# Substitutions in a minibinder against an NmrA-like protein

A phenylalanine at the end of a target helix marked this site, its ring surrounded by side chains from the binder's second and third helices. The target was a bacterial NmrA-like domain-containing protein, and the binder a three-helix design of 75 residues. All structures and binding outcomes here were computed, and none was measured in an experiment.

Target sequence: MGTSKELVLVTGAGGKLGRLAVEYLLDHYEGPIAATTRQPEKLMDLTDRGVIVRQADFDLPDKLDDAFADAKRLLLVSTDTLEVPGQRIKQHNNALKAALKAGVQHIVYTSFFNPEPGTANVTAGDHFSTEEAIKNSGFSYTILRNNLYSENILQSLTHTVATGQYTAAIGEGKIAYVTRNDCAIAAAAALAFPSPENRTMNLTGPKALSGHDIANILGEIAKKRIEYVPQQTPQLVAVYESFNLPKVVAEALASFDTASANGEYAQLSTAFQELTGNVPTSTNQFLQDNFWNNVNICW

Starting binder: DDDDEDDEDIYKFWIMLLKKLEALAKKAKKKGDEKAYKLLENIIKELKKNGTNRLLMLAVTVLINMIEDYMEEEE

Structure prediction before any mutation:
Amino acid sequence: MGTSKELVLVTGAGGKLGRLAVEYLLDHYEGPIAATTRQPEKLMDLTDRGVIVRQADFDLPDKLDDAFADAKRLLLVSTDTLEVPGQRIKQHNNALKAALKAGVQHIVYTSFFNPEPGTANVTAGDHFSTEEAIKNSGFSYTILRNNLYSENILQSLTHTVATGQYTAAIGEGKIAYVTRNDCAIAAAAALAFPSPENRTMNLTGPKALSGHDIANILGEIAKKRIEYVPQQTPQLVAVYESFNLPKVVAEALASFDTASANGEYAQLSTAFQELTGNVPTSTNQFLQDNFWNNVNICW
Amino acid sequence: DDDDEDDEDIYKFWIMLLKKLEALAKKAKKKGDEKAYKLLENIIKELKKNGTNRLLMLAVTVLINMIEDYMEEEE
């Protein structure tokens, strides 16, 4: 009777977060697991491990009914797009309509930190609109407002070691980074063991870090003097525009940096521990564990 | 001061970015993804034109990771 018969479903399982969530469920959830992706053949290894892999395309709402069939709880992994802000909302609304029709009772949603109106981050509106749609649709829910990923710092490592400079457009702002892996674990735990209470939670690692803090951590790991060199957001917009990105897209990309510089991402939370019973991975430990695998100067 | 060694490391990073962009552009073309292909071609053009400009290389790094994530979802 209990949860052992309930089908849980993870959308976006072809992406990094969705895949990690399925991996956690395989280790911790004893009931049936479904995973959706645009290209189910790419997840055949999950099928071999007992996951029910289904095709889903949020741009094709007529086919979502079969994809979500029999699911009682659904993890809606927010979509990525190269399009202007607003595109994500249409995809999410199609998914929510199909989930309601399928009889899904609980939605876990990967939202973003501080998405309310007034944020400098112009992309957050899609997340906020999706949150409001979930809250107004009759689902019980767990909304996880993920902070910026610690993994994003890895993209700066080669540049930082090559120049001795950690370059970012975040001014003096502090960011309570969280690892993508911990975001996936938190989402999967909420899906497997839902609370009877509706929850909207900020998801962070244990410490808020400035550009100076990141530079110091990287310098200690690399045994090299590394300094933080802040850049100005309008110059970053101009660079994005030089790639023929529309101005609205270039501004949306840089608005994450503006929001960071404004201090919008500094607030800490205990949500990971509340959901999982474990301490989240610190960005310091994450960088120690991943630094040398991601520096590629000599290659 | 080791300016010459720093310049050599920056050139190695520039070469790495260019190789990664070219691989992604080839992948986008094979998949028929015209939007990703055109964006990657524009990024390659600007990276070749402006060389080792640090803000440019930072922006390129951000876009490479976004495009990789986008292409993993489309695969």
């Amino acid at each position: 009777m209990g949860t052992s018969k309930e089908l849980v479903l993870v959308t976006g399982a072809g992406g990094k977060l969705g895949r990690l969530a399925v991996e956690y469920l395989l280790d911790h959830y004893e009931g049936p697991i479904a995973a959706t992706t645009r290209q189910p053949e790419k997840l055949m290894d999950l099928t071999d491990r007992g996951v029910i892999v289904r095709q889903a395309d949020f741009d094709l709402p007529d086919k979502l009914d079969d994809a979500f069939a029999d699911a009682k709880r659904l993890l809606l992994v927010s979509t990525d797009t190269l399009e202007v802000p607003g595109q994500r909302i249409k995809q999410h609304n199609n998914a929510l309509k199909a989930a309601l029709k399928a009889g899904v009772q609980h939605i876990v949603y990967t939202s973003f930190f501080n998405p309310e109106p007034g944020t400098a981050n112009v992309t957050a509106g899609d997340h906020f609109s999706t949150e409001e749609a979930i809250k107004n649709s009759g689902f019980s829910y767990t909304i996880l407002r993920n902070n910026l990923y610690s993994e994003n710092i890895l993209q700066s490592l080669t540049h930082t070691v090559a120049t001795g400079q950690y370059t970012a457009a975040i001014g003096e702002g502090k960011i309570a980074y969280v690892t993508r892996n911990d975001c996936a674990i938190a989402a999967a735990a909420a899906l497997a063991f839902p609370s009877p209470e509706n929850r909207t939670m900020n998801l962070t690692g244990p410490k808020a870090l400035s550009g100076h803090d990141i530079a110091n951590i990287l310098g200690e790991i690399a045994k090299k003097r590394i300094e933080y060199v802040p850049q100005q957001t309008p110059q970053l917009v101009a660079v994005y525009e030089s790639f023929n990105l529309p101005k609205v897209v270039a501004e949306a990309l840089a608005s994450f940096d503006t929001a960071s510089a404004n201090g919008e991402y500094a607030q800490l939370s205990t949500a990971f521990q509340e959901l999982t019973g474990n301490v989240p991975t610190s960005t310091n430990q994450f960088l120690q564990d991943n630094f040398w695998n991601n520096v590629n100067i000599c290659w | 001061d080791d300016d010459d060694e720093d310049d050599e490391d920056i050139y190695k990073f520039w070469i790495m970015l260019l190789k990664k962009l070219e691989a992604l552009a080839k992948k986008a073309k094979k998949k028929g993804d015209e939007k990703a292909y055109k964006l990657l071609e524009n990024i390659i053009k600007e990276l070749k034109k402006n060389g080792t400009n640090r803000l440019l290389m930072l922006a390129v790094t951000v876009l490479i990771n976004m495009i990789e994530d986008y292409m993993e979802e489309e695969e």

Each variant was made from the best design so far, the incumbent, and compared with it.

## D6E/L56V

Binder Asp6, in helix 1, grazed target Ala162, while Leu56, in helix 3, rested on that phenylalanine, Phe243. The variant ranked higher and became the incumbent. Val56 met target Val239 as well as Phe243, and Glu6 added a faint contact with target Thr163. A compact, branched side chain may have suited this hydrophobic surface, though neither substitution was tested alone.

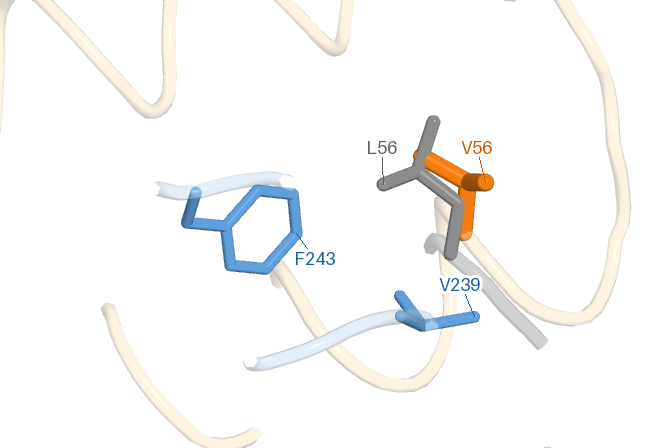
L56V beside target Val239 and Phe243, with the old side chain gray, the new one orange and target residues blue. Each close-up shows one of several predicted models, with close polar atoms joined by dashes; only those that persist from model to model count as bonds in the text.

## L63D/E73Q

Binder Leu63 lay against target Tyr240, Phe243 and Leu245, and Glu73 sat near the like charge of target Asp80. Predicted affinity fell sharply. The binder could no longer be placed reliably on the target. The likeliest cause was the cost of burying a carboxylate among hydrophobic side chains, outweighing any relief from neutralizing Glu73.

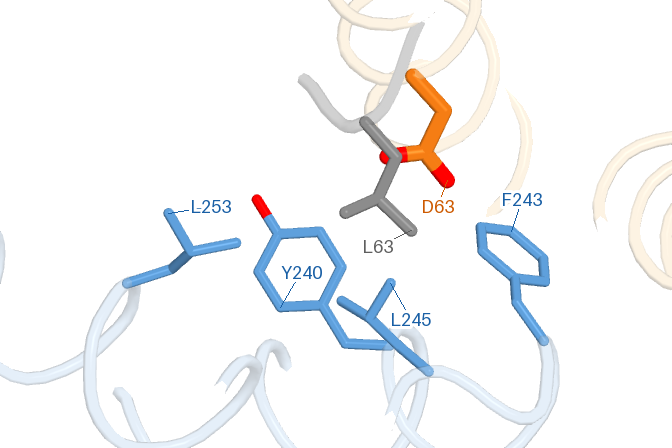
L63D with target Tyr240, Phe243, Leu245 and Leu253.

## N42F/N65Y

Binder Asn42 contacted target Phe243 and Asn244, while Asn65 met target Gln155. This pair scored far below the incumbent. Both aromatic replacements kept those partners, but binder Tyr70 lost target Leu82. The rings may have been too bulky for these partly polar spots, although the contacts hardly explained so large a drop.

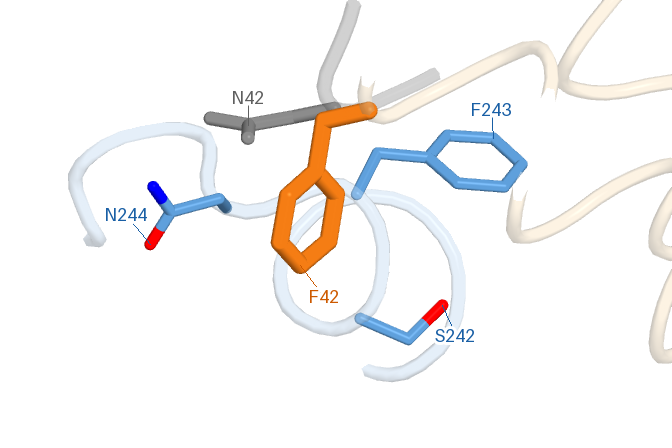
N42F with target Ser242, Phe243 and Asn244.

## K35R/L63W

Binder Lys35 formed a salt bridge with target Glu83, and Leu63 occupied the hydrophobic patch around Phe243. The substitutions were predicted to destabilize the complex severely. Arg35 found no lasting partner, Trp63 kept only target Leu245, and binder Ile10, Met16 and Leu39 lost contacts. An oversized indole plausibly shifted the binder, with the missing salt bridge perhaps adding to the cost.

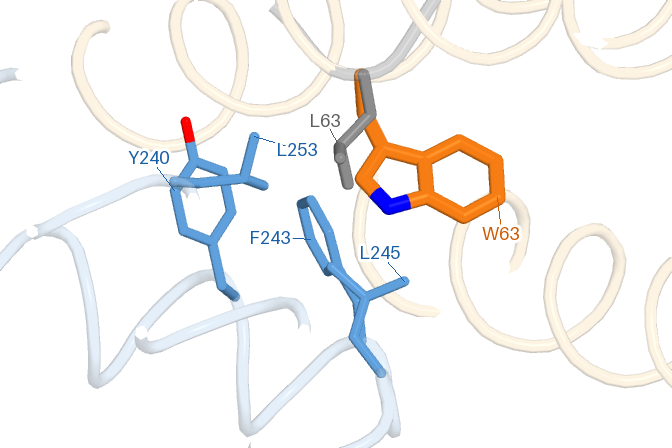
L63W with target Tyr240, Phe243, Leu245 and Leu253.

## I10V/E73L

Binder Ile10 leaned on target Thr163, and Glu73 still lay near target Asp80. The pair was predicted to be harmless but brought no gain, so the incumbent stayed. Val10 reached target Ala162 and Thr163, while Leu73 merely brushed target Arg38. The repulsion from Asp80 apparently mattered little, unless opposing effects cancelled.

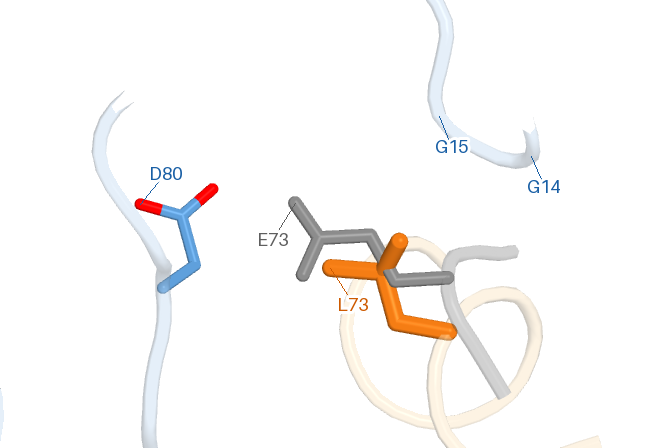
E73L with target Gly14, Gly15 and Asp80.

## I43F/V62L

Binder Ile43 sat against target Phe243, and Val62 skimmed target Gln155 and Tyr240. The variant ranked much lower. Phe43 stayed on Phe243 and Leu62 made only glancing contacts, while binder Val56, Thr61 and Tyr70 each lost a partner. Extra bulk at either position could have disturbed the seating of helix 3.

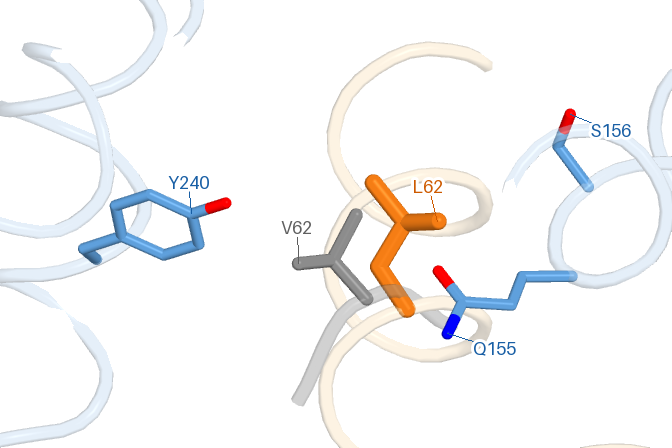
V62L with target Gln155, Ser156 and Tyr240.

## E72D/E74Q

Binder Glu72 just reached target Lys16, while Glu74 made a salt bridge with target Arg38 and a backbone hydrogen bond to Gln39. Predicted affinity held about level, and neither substitution was kept. Gln74 hydrogen-bonded to Arg38, Asp72 remained peripheral, and binder Glu73 gained a hydrogen bond to the backbone of target Asp80. One set of polar contacts seemed to compensate for another.

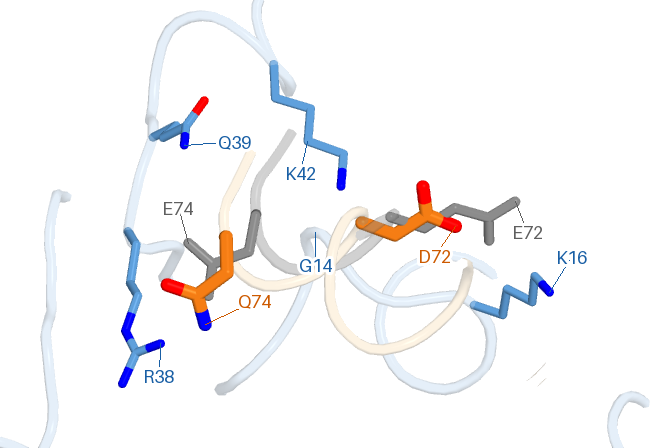
E72D/E74Q with target Gly14, Lys16, Arg38, Gln39 and Lys42.

## K35F/L63R

Binder Lys35 was paired with target Glu83, and Leu63 with the hydrophobic patch. Replacing them was predicted to be very harmful. Phe35 met target Leu82, while Arg63 took over the Glu83 salt bridge and lay along target Tyr240, Phe243 and Leu253. That bridge probably could not repay the cost of bringing a charge into nonpolar surroundings, though losing Lys35 may also have mattered.

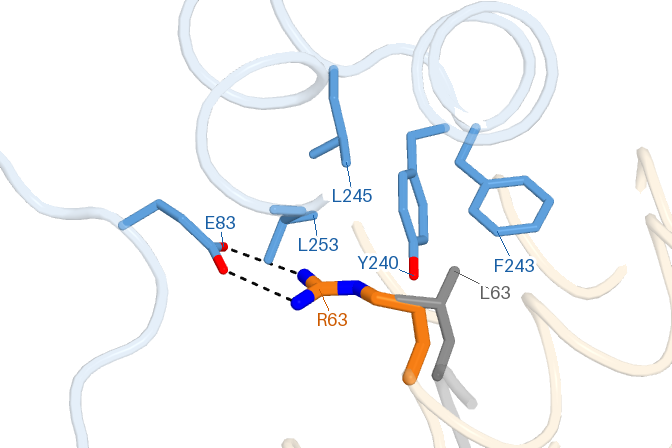
L63R with target Glu83, Tyr240, Phe243, Leu245 and Leu253.

## V62T/E75Y

Binder Val62 lightly touched target Gln155 and Tyr240, as the terminal Glu75 did target Gln39 and Lys42. The variant scored about level with the incumbent and was not carried forward. Thr62 kept valine's faint contacts. Tyr75 settled among target Arg38, Asp57, Phe58 and Thr79 and hydrogen-bonded to Asp59 and Gln91. Ordering a flexible terminus may have cost as much as those contacts returned.

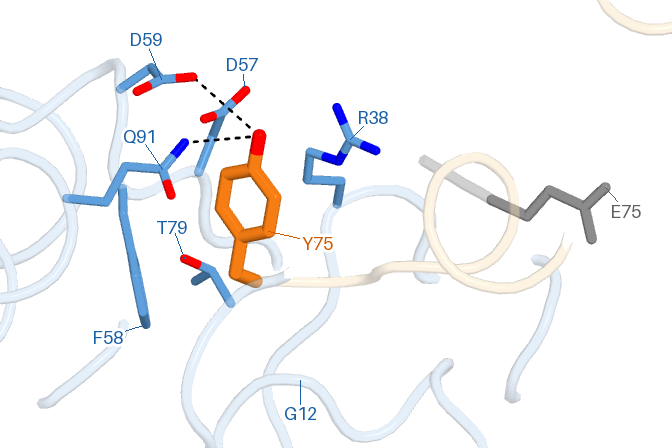
E75Y, with the old binder laid onto the new pose, near target Arg38, Asp57, Phe58, Asp59, Thr79 and Gln91.

## V60A/D69E

Binder Val60 pressed against target Phe243, and Asp69 formed a salt bridge with target Lys16. Predicted affinity rose, and both substitutions joined the incumbent. Ala60 only grazed the ring, which binder Leu39 now reached, while Glu69 kept the bridge and also lay alongside Lys16. More room for Phe243, a longer reach to Lys16, or both could have explained the gain.

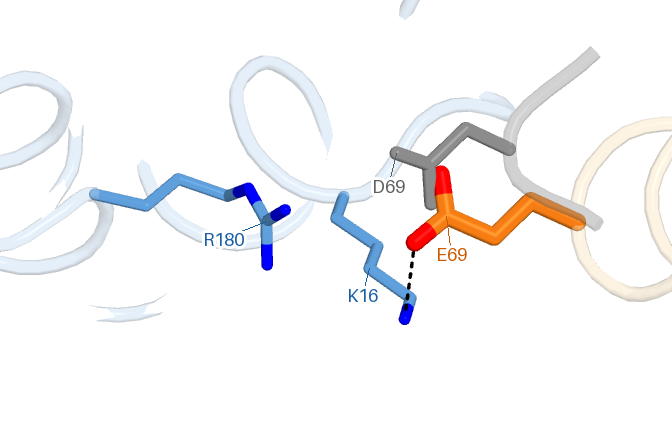
D69E with target Lys16 and Arg180.

## E6Q/L39M

Binder Glu6 had a marginal contact with target Ala162, and Leu39 spanned target Phe243 and Leu245. This variant ranked lower. Gln6 hydrogen-bonded to the Ala162 backbone and met target Thr163, but Met39 retained only Leu245. Losing leucine's fit against Phe243 may have outweighed a new bond at the rim.

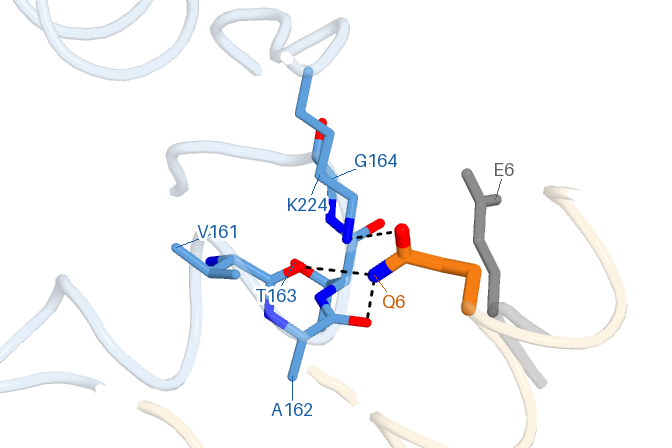
E6Q with target Val161, Ala162, Thr163, Gly164 and Lys224.

## K12T/A60Q

Binder Lys12 rested on target Trp299, while Ala60 sat at the fringe of target Phe243. Predicted affinity dropped steeply. Thr12 had no consistent partner, and Gln60 moved against Phe243 as binder Leu39 lost it. This suggested that position 60 was best kept small, as with the earlier alanine, though the lost Trp299 contact could have shared the blame.

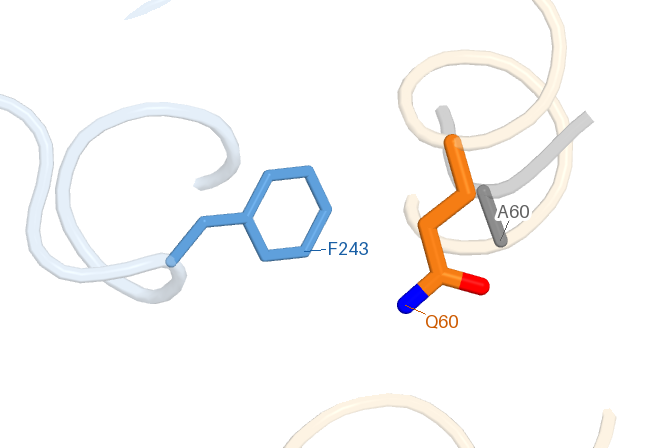
A60Q with target Phe243.

## L58Y/V62I

Binder Leu58 contacted target His159 and Thr167, and Val62 scarcely reached target Gln155 and Tyr240. The pair was predicted to stabilize the complex and gave a new incumbent. Tyr58 kept leucine's partners and added target Ser156 and Leu236. Ile62 made firm contact with Gln155, whose backbone gained a hydrogen bond from binder Asn65. Fuller packing along helix 3 was the likely benefit, but the substitutions' shares could not be separated.

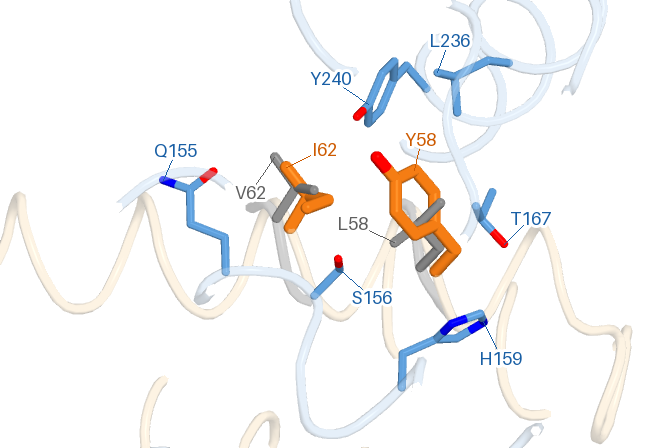
L58Y/V62I with target Gln155, Ser156, His159, Thr167, Leu236 and Tyr240.

## I43F/I62L

Binder Ile43 adjoined target Phe243, and Ile62 now sat on target Gln155. The result scored far below the incumbent. Phe43 still met Phe243, but binder Leu39 and Ala59 lost it, and Leu62 only skimmed Gln155 and Tyr240. Phe43 may have crowded its neighbors off the ring, or position 62 may have needed the β-branching of valine, threonine and isoleucine. Phe43 and Leu62 only ever appeared together, leaving both readings open.

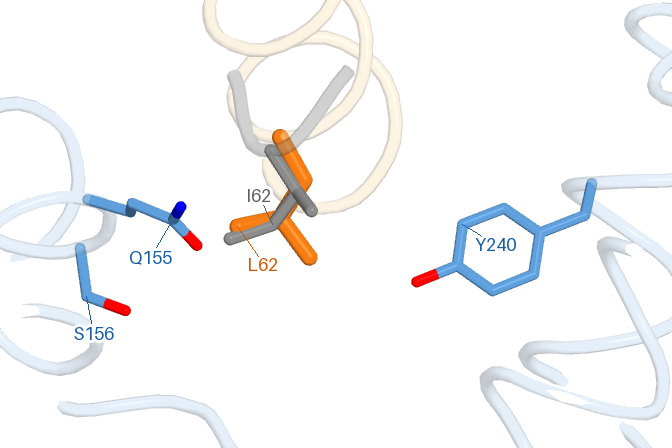
I62L with target Gln155, Ser156 and Tyr240.

## L39Y/L63I

Binder Leu39 and Leu63 shared target Phe243 and Leu245, with Leu63 also on Tyr240. The variant ranked lower and was not kept. Tyr39 shifted to target Asn244 and Pro246, whereas Ile63 retained leucine's partners. As with Met39, leaving Phe243 was a plausible cause, although isoleucine's different shape might also have contributed.

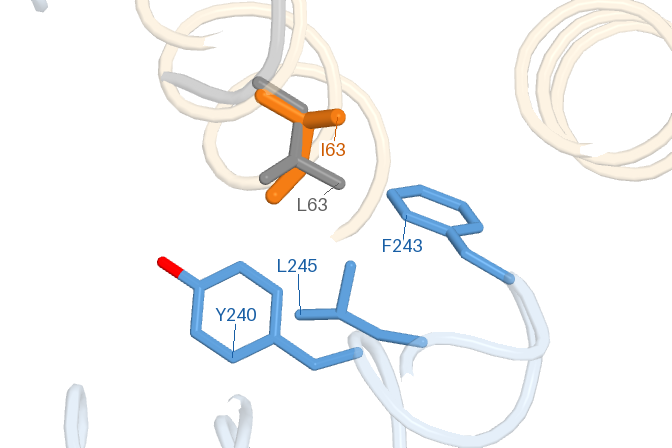
L63I with target Tyr240, Phe243 and Leu245.

## The final design: D6E/L56V/L58Y/V60A/V62I/D69E

The best design combined D6E/L56V, V60A/D69E and L58Y/V62I. It ranked far higher than the start, and its interface was predicted with confidence.

Final binder: DDDDEEDEDIYKFWIMLLKKLEALAKKAKKKGDEKAYKLLENIIKELKKNGTNRLVMYAATILINMIEEYMEEEE

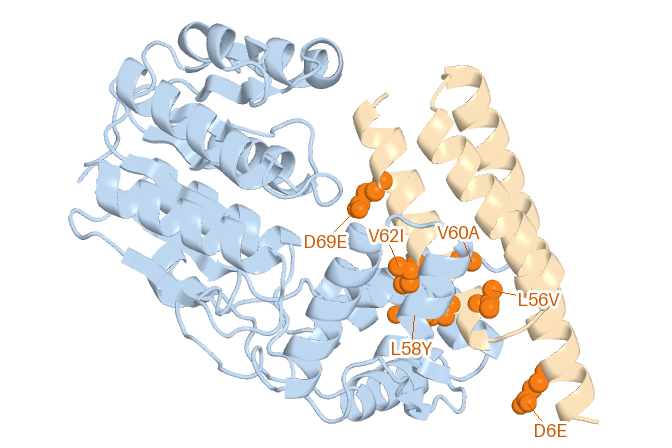
The final complex, with the target pale blue, the binder pale orange and side chains that differ from the start as orange spheres.

## What the predictions favored

Because substitutions came in pairs, preferences at single positions remained inferences. Above all, the predictions favored a close-fitting aliphatic collar around target Phe243 and its neighbors Val239, Tyr240 and Leu245. The binder supplied it with leucine at 39 and 63, isoleucine at 43, valine at 56 and alanine at 59 and 60.

Along the target helix bearing Gln155 and His159, they favored an aromatic residue at binder position 58, a β-branched one at 62 and asparagine at 65. Binder Asn42 hydrogen-bonded to the Phe243 backbone, and salt bridges flanked the core, from binder Lys35 to target Glu83 and from binder Glu69 to target Lys16.

The changes to avoid were those that accompanied lower predicted affinity: charge or great bulk at 63, glutamine at 60, methionine or tyrosine at 39, aromatic rings at 42 and 65 together, and Phe43 with Leu62. Added contacts at the binder's acidic C-terminus brought no predicted gain.